Student: A tryptophan sits on a strand at this site, beside a helix bearing phenylalanines. The target is a DUF38 domain-containing protein from Caenorhabditis: MQLESTKDWDLYLDRCPDLGVGFARKFMDIDVNIRSSLNFGSVSNETIDDFIERMGDLKIFDRTDALVRFETNNPEKHMIMKKFERRQYSREHRFVMVVVSADIEASQYDNYLFG

The starting design is a 68-residue minibinder: EEVLKEAKAFIKSVLPPYVPPKEERRFLIYKYKKKDEEYFLFVFITPLSENKIVIRIFLIPKPKPKKQ

Folding the sequences together gives this model.
Amino acid sequence: MQLESTKDWDLYLDRCPDLGVGFARKFMDIDVNIRSSLNFGSVSNETIDDFIERMGDLKIFDRTDALVRFETNNPEKHMIMKKFERRQYSREHRFVMVVVSADIEASQYDNYLFG
Amino acid sequence: EEVLKEAKAFIKSVLPPYVPPKEERRFLIYKYKKKDEEYFLFVFITPLSENKIVIRIFLIPKPKPKKQ
């Protein structure tokens, strides 16, 4: 109750994709501040579709091949998540998720994702 | 302080507590098993300000005993 609107949360998870879904669900359920973010890595070829399936009943607002935008329990806030492919010197793919206003335009996605 | 308490409560609400973690002022340590392998989860909590919390979670394999 006191927690829903007071903090920007910045979470970084090392090679814990199963935990990423749990934290993402929690961000949807509690009213965290816009720009709160979750970054997690995966060594497998997990796709956006795999993430969507594991999350369950997402209300998808917008989607491309590499990005999904979905609603949260707060009608004024959405979440966007983008998969970043593994680079030459990296052992893992990265999934970056950020809480955004429900009013953003698609042209603003990179501003939130790259911070 | 209250920021650390909120961060710990948030972490505990997501991570399954089949064994209580080792709890320090600014970090938690969980024992974690996945597919017969044992790991430590180190959860470091850094309050940057009254309104910003950074949490880093690392999965670290437990050293295997020399004798198997």

How do they meet?

Tutor: The binder's fourth strand pairs with the target strand carrying that tryptophan, Trp9, while its first helix rests against Trp9 and the target helix around Phe23. All structures and outcomes here are computed rather than measured, so real binding may differ.

Student: Taking the binder's mutations in turn, is binding impaired by V14W with I53N?

Tutor: Yes, severely, the prediction says. In the starting design, helix residue Val14 lies against target Gly22, Phe23 and Lys26, and strand residue Ile53 against target Lys7 and Trp9. The mutant cannot be placed reliably. Tryptophan may crowd the target helix, but either mutation could be responsible. The start remains our reference, the best design so far.

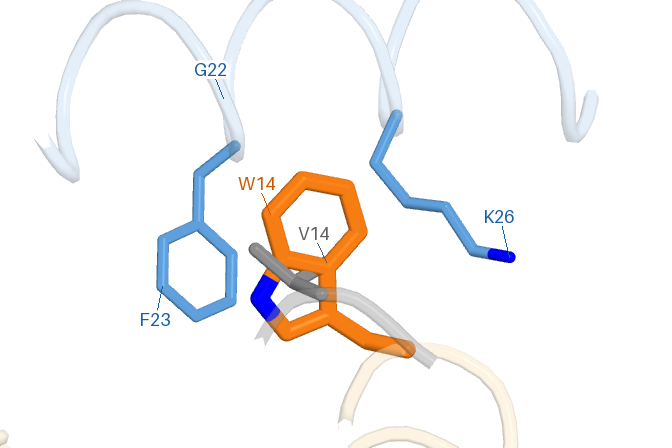
V14W by target Gly22, Phe23 and Lys26, with the old side chain gray, the new orange and target residues blue. In every panel, a dashed line is a polar contact in that particular model; a bond that most other predictions lack is treated as absent in the text.

Student: Does Y32R with L59Q represent an improvement?

Tutor: Yes, a predicted improvement. On the binder's second strand, Tyr32 has no stable partner, whereas Arg32 forms a salt bridge with target Asp18 and touches Leu19. On the fourth, Leu59 only grazes the target, whereas Gln59 hydrogen-bonds to the backbone of target Asp14 and Arg15 and meets Cys16. Charge matching and longer strand pairing may both help. This mutant becomes the reference.

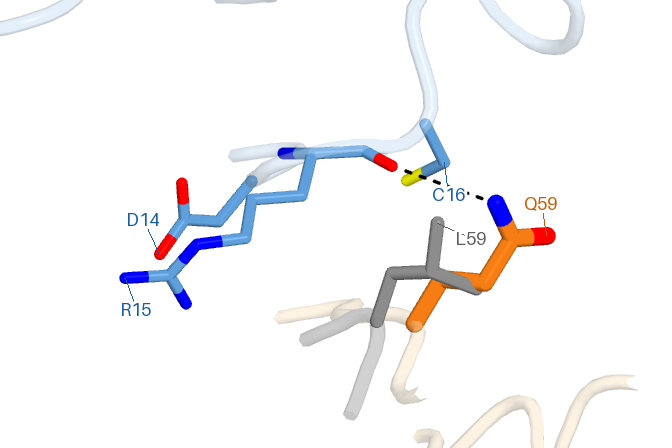
L59Q beside target Asp14, Arg15 and Cys16.

Student: I'm worried V3N with Q59L might wreck binding. Should I be?

Tutor: Yes, binding is predicted to worsen. Helix position 3 touches target Lys7 either way. Leu59 keeps target Cys16 but gives up the backbone bonds, and binder Arg32 loses its salt bridge. That suggests position 59, without isolating it.

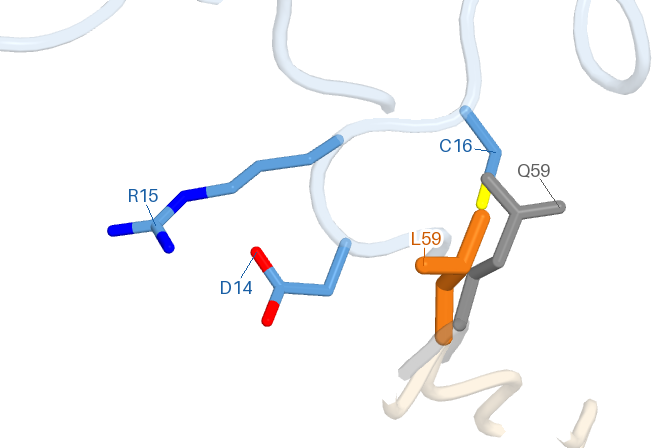
Q59L beside target Asp14, Arg15 and Cys16.

Student: Would R56Q with F58Y make the binder better?

Tutor: Probably not; predicted binding looks unchanged. On the pairing strand, Gln56 only brushes target Tyr12, which Arg56 leans on, while Tyr58 meets target Asp14 as phenylalanine does. Both positions seem tolerant, and the reference stays.

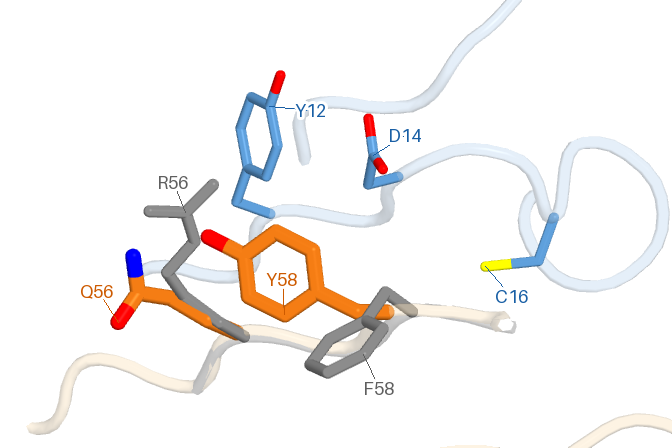
R56Q and F58Y with target Tyr12, Asp14 and Cys16.

Student: Is binding gained or reduced with E6I and Q59Y?

Tutor: Neither, as modelled. In the binder's helix, Ile6 trades glutamate's salt bridge to target Lys7 for contact with target Leu3. Tyr59 rests on target Arg15 without glutamine's hydrogen bonds, while binder Glu50 gains a backbone bond to target Lys7. Gains may offset losses; neither mutation is kept.

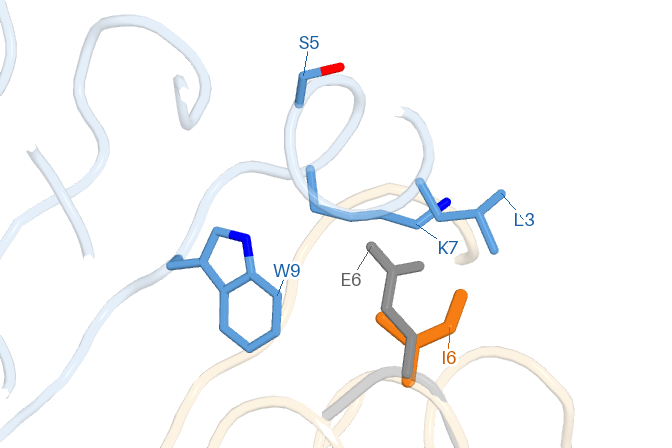
E6I among target Leu3, Ser5, Lys7 and Trp9.

Student: Describe the binding consequence of V54H with I57W.

Tutor: Decline, by prediction. His54 adds hydrogen bonds to target Asp10, which valine hardly reaches, and Trp57 keeps isoleucine's contacts with target Leu13 and Phe23. However, binder Phe10 loses target Phe23, Lys26 and Phe27. Perhaps the bulky tryptophan on the strand pushes the binder's helix away.

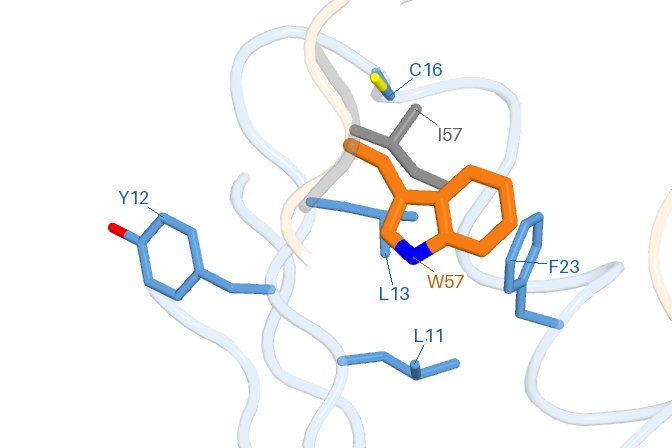
I57W among target Leu11, Leu13, Cys16 and Phe23.

Student: Is binding impaired by A7W with N51Y?

Tutor: Yes, a large loss is predicted. In the reference, the helix's small Ala7 sits against target Trp9, and loop residue Asn51 pairs its backbone with target Asp8. Tryptophan may not fit in alanine's space, but the mutant has no dependable modelled arrangement to confirm that.

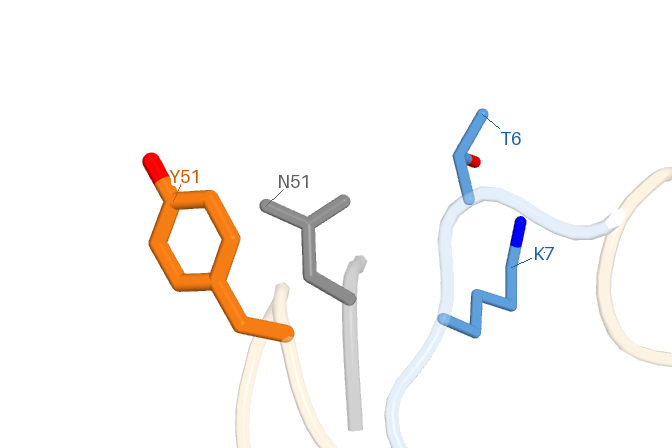
N51Y laid onto the reference's pose, near target Thr6 and Lys7.

Student: Is N51Y with I53F an improvement?

Tutor: No, a predicted regression. Both positions retain their backbone pairing, and Phe53 meets target Lys7 and Trp9 as isoleucine does. Farther off, binder Arg32 slips from target Leu19, but the local contacts leave the result unexplained.

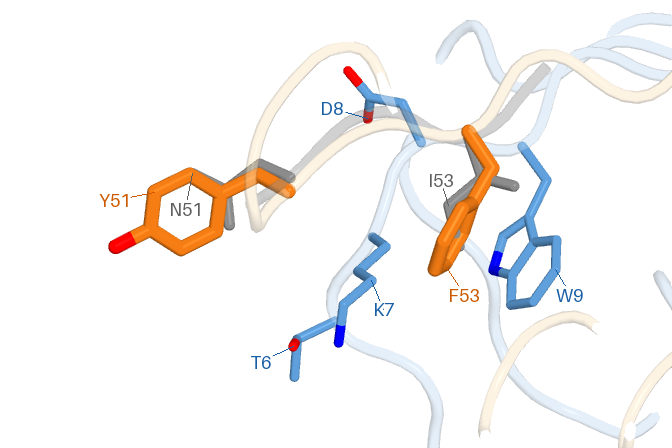
N51Y and I53F along target Thr6, Lys7, Asp8 and Trp9.

Student: Should I worry that L15M with Q59M might wreck binding?

Tutor: Yes, it is expected to weaken. Loop residue Met15 preserves leucine's contacts with target Leu19 and Phe23. Met59, roughly glutamine's size but lacking its amide, loses the bonds to target Asp14 and Arg15. Binder Arg32 also lets go of target Asp18 and Leu19.

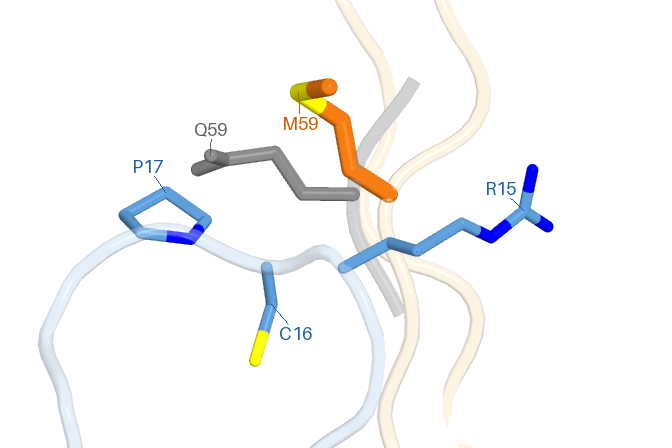
Q59M near target Arg15, Cys16 and Pro17.

Student: Would L41M with I57V make the binder better?

Tutor: Probably not; the prediction looks worse. Leu41, on the third strand, touches target Cys16 and Leu19, while methionine merely skims Leu19. The shorter Val57 stays paired but no longer reaches target Phe23. Both plausibly loosen the hydrophobic packing.

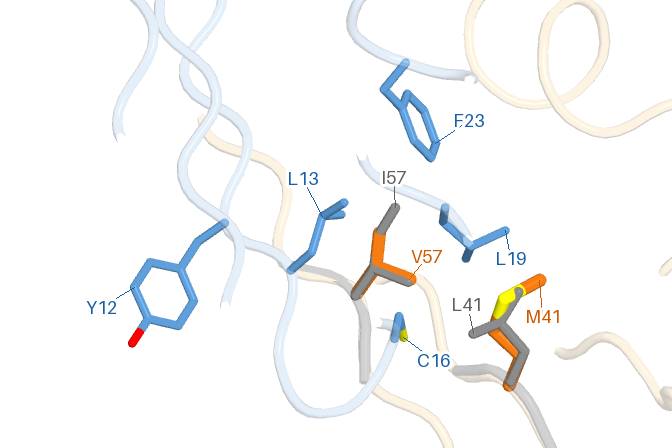
L41M and I57V with target Leu13, Cys16, Leu19 and Phe23.

Student: Is binding gained or reduced with F10I and Q59L?

Tutor: Greatly reduced, according to the prediction. Binder Phe10 normally nestles among target Trp9, Leu11, Phe23, Lys26, Phe27 and Ile30, and Gln59 secures the strand's end. No convincing placement emerges for the mutant. Isoleucine probably cannot fill the ring's space, though Q59L may share the blame.

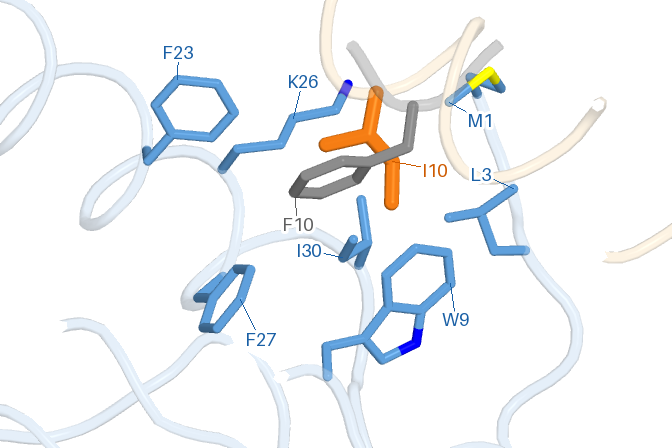
F10I among target Trp9, Phe23, Lys26, Phe27 and Ile30.

Student: What is the consequence of R25G with I53T?

Tutor: Improvement, as computed. Loop position 25 has no lasting target contact before or after. Thr53 keeps the backbone pairing and target Trp9 but leaves target Lys7. Binder Lys52 gains a salt bridge with target Asp8, and binder Ile57 reaches target Leu11, although some helix contacts go. Threonine suits strands and may suit these polar neighbours, but glycine could contribute too. Both join the reference.

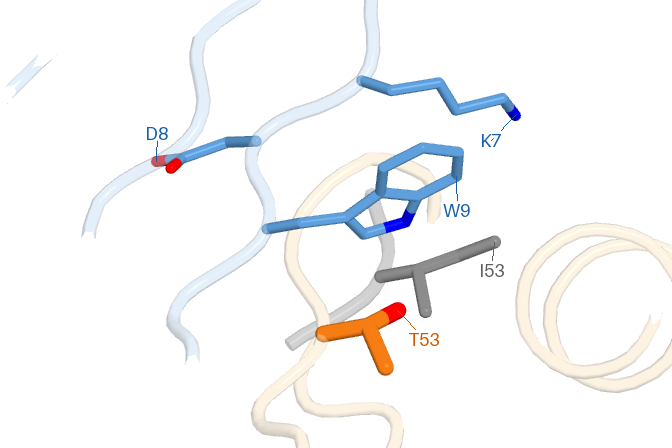
I53T beside target Lys7, Asp8 and Trp9.

Student: Is binding impaired by R32Y with Q59L?

Tutor: Yes, heavily, in the prediction. Restoring these starting residues removes the salt bridge to target Asp18 and the bonds to target Asp14 and Arg15. The binder's helix regains some packing, apparently too little to compensate. This supports the pair's value without separating its members.

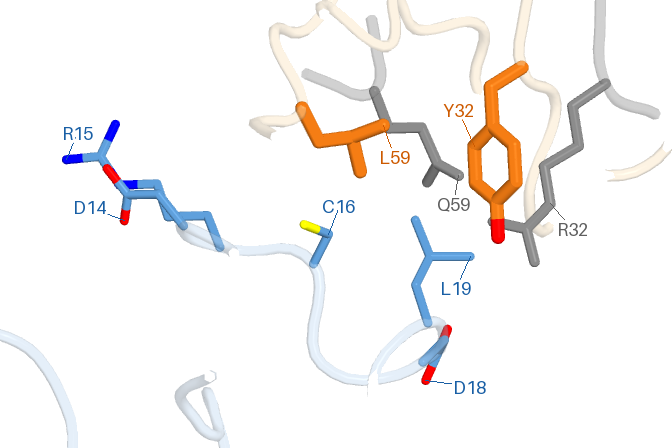
R32Y and Q59L with target Asp14, Arg15, Asp18 and Leu19.

Student: Does E2R with K52R represent an improvement?

Tutor: Yes, binding is expected to improve. Helix position 2 makes no steady contact either way. Arg52 keeps lysine's salt bridge with target Asp10 and still touches target Asp8, though without that bridge. The contacts don't explain the gain; extra positive charge from E2R might suit this acidic site. This mutant is now the reference.

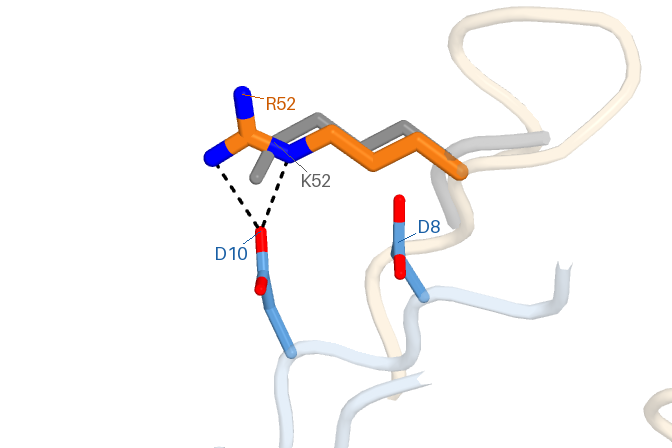
K52R beside target Asp8 and Asp10.

Student: I'm worried about R52H with Q59I. Should I be?

Tutor: Yes, predicted binding falls sharply. His52 replaces the salt bridge to target Asp10 with a hydrogen bond, and Ile59 holds only target Cys16. Binder Arg32 loses target Asp18 and Leu19 as well. Both ends of the pairing strand seem less well anchored.

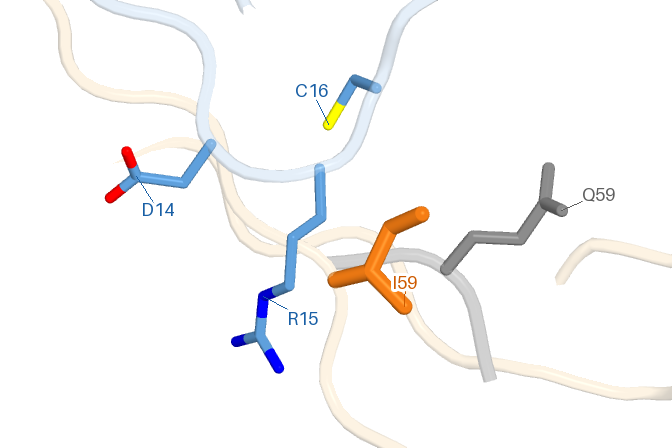
Q59I beside target Asp14, Arg15 and Cys16.

Student: Would V3M with R56E make the binder better?

Tutor: Probably not; modelled binding is about the same. Met3 reaches target Ser5, where valine now has no regular partner. Glu56 lies on target Tyr12 as arginine does, suggesting charge matters little there. Neither is kept.

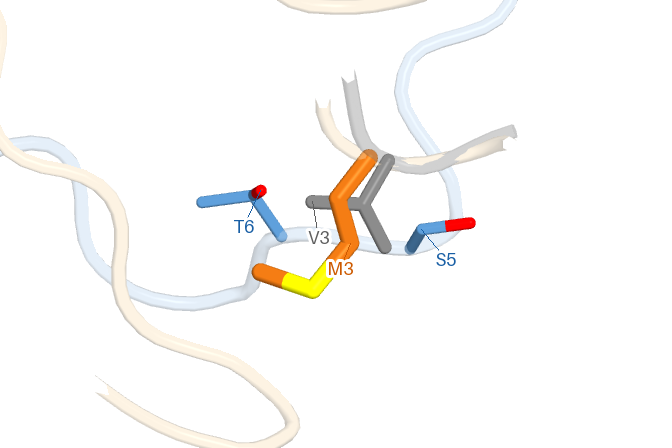
V3M near target Ser5 and Thr6.

Student: Which design comes out best?

Tutor: The reference carrying E2R, R25G, Y32R, K52R, I53T and L59Q, which has a confidently modelled interface and is predicted to bind far better than the start: ERVLKEAKAFIKSVLPPYVPPKEEGRFLIYKRKKKDEEYFLFVFITPLSENRTVIRIFQIPKPKPKKQ

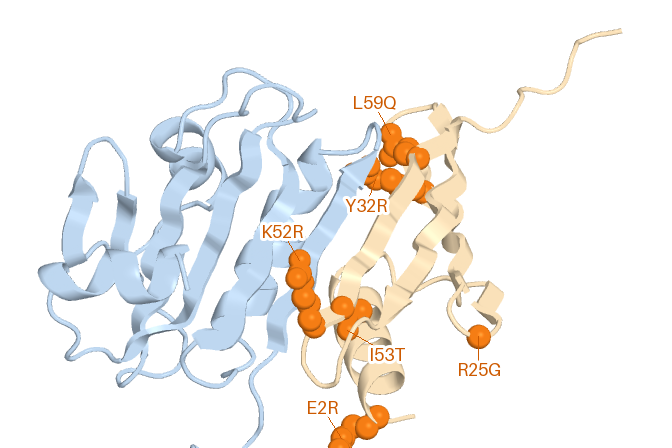
The final complex, target pale blue and binder pale orange, with side chains that differ from the start as orange spheres.

Student: So what does this target want from a binder?

Tutor: The predictions favor a strand paired along target Asp8 to Asp14, beside a snug hydrophobic core. In that core, the binder's aromatic Phe10 and aliphatic Val14, Leu15, Leu41, Ile55 and Ile57 cover the patch around target Trp9, Leu19 and Phe23. Around it, they favor polar binder residues: Arg32 facing target Asp18, Arg52 facing target Asp10, a compact Thr53, and Gln59 bonding to the target backbone. Binder positions 56 and 58 look more forgiving.

Since the mutations come in pairs, individual blame is tentative. Still, the predictions argue against tryptophan at binder positions 7, 14 or 57, smaller side chains at 10 or 57, and leucine, isoleucine or methionine at 59.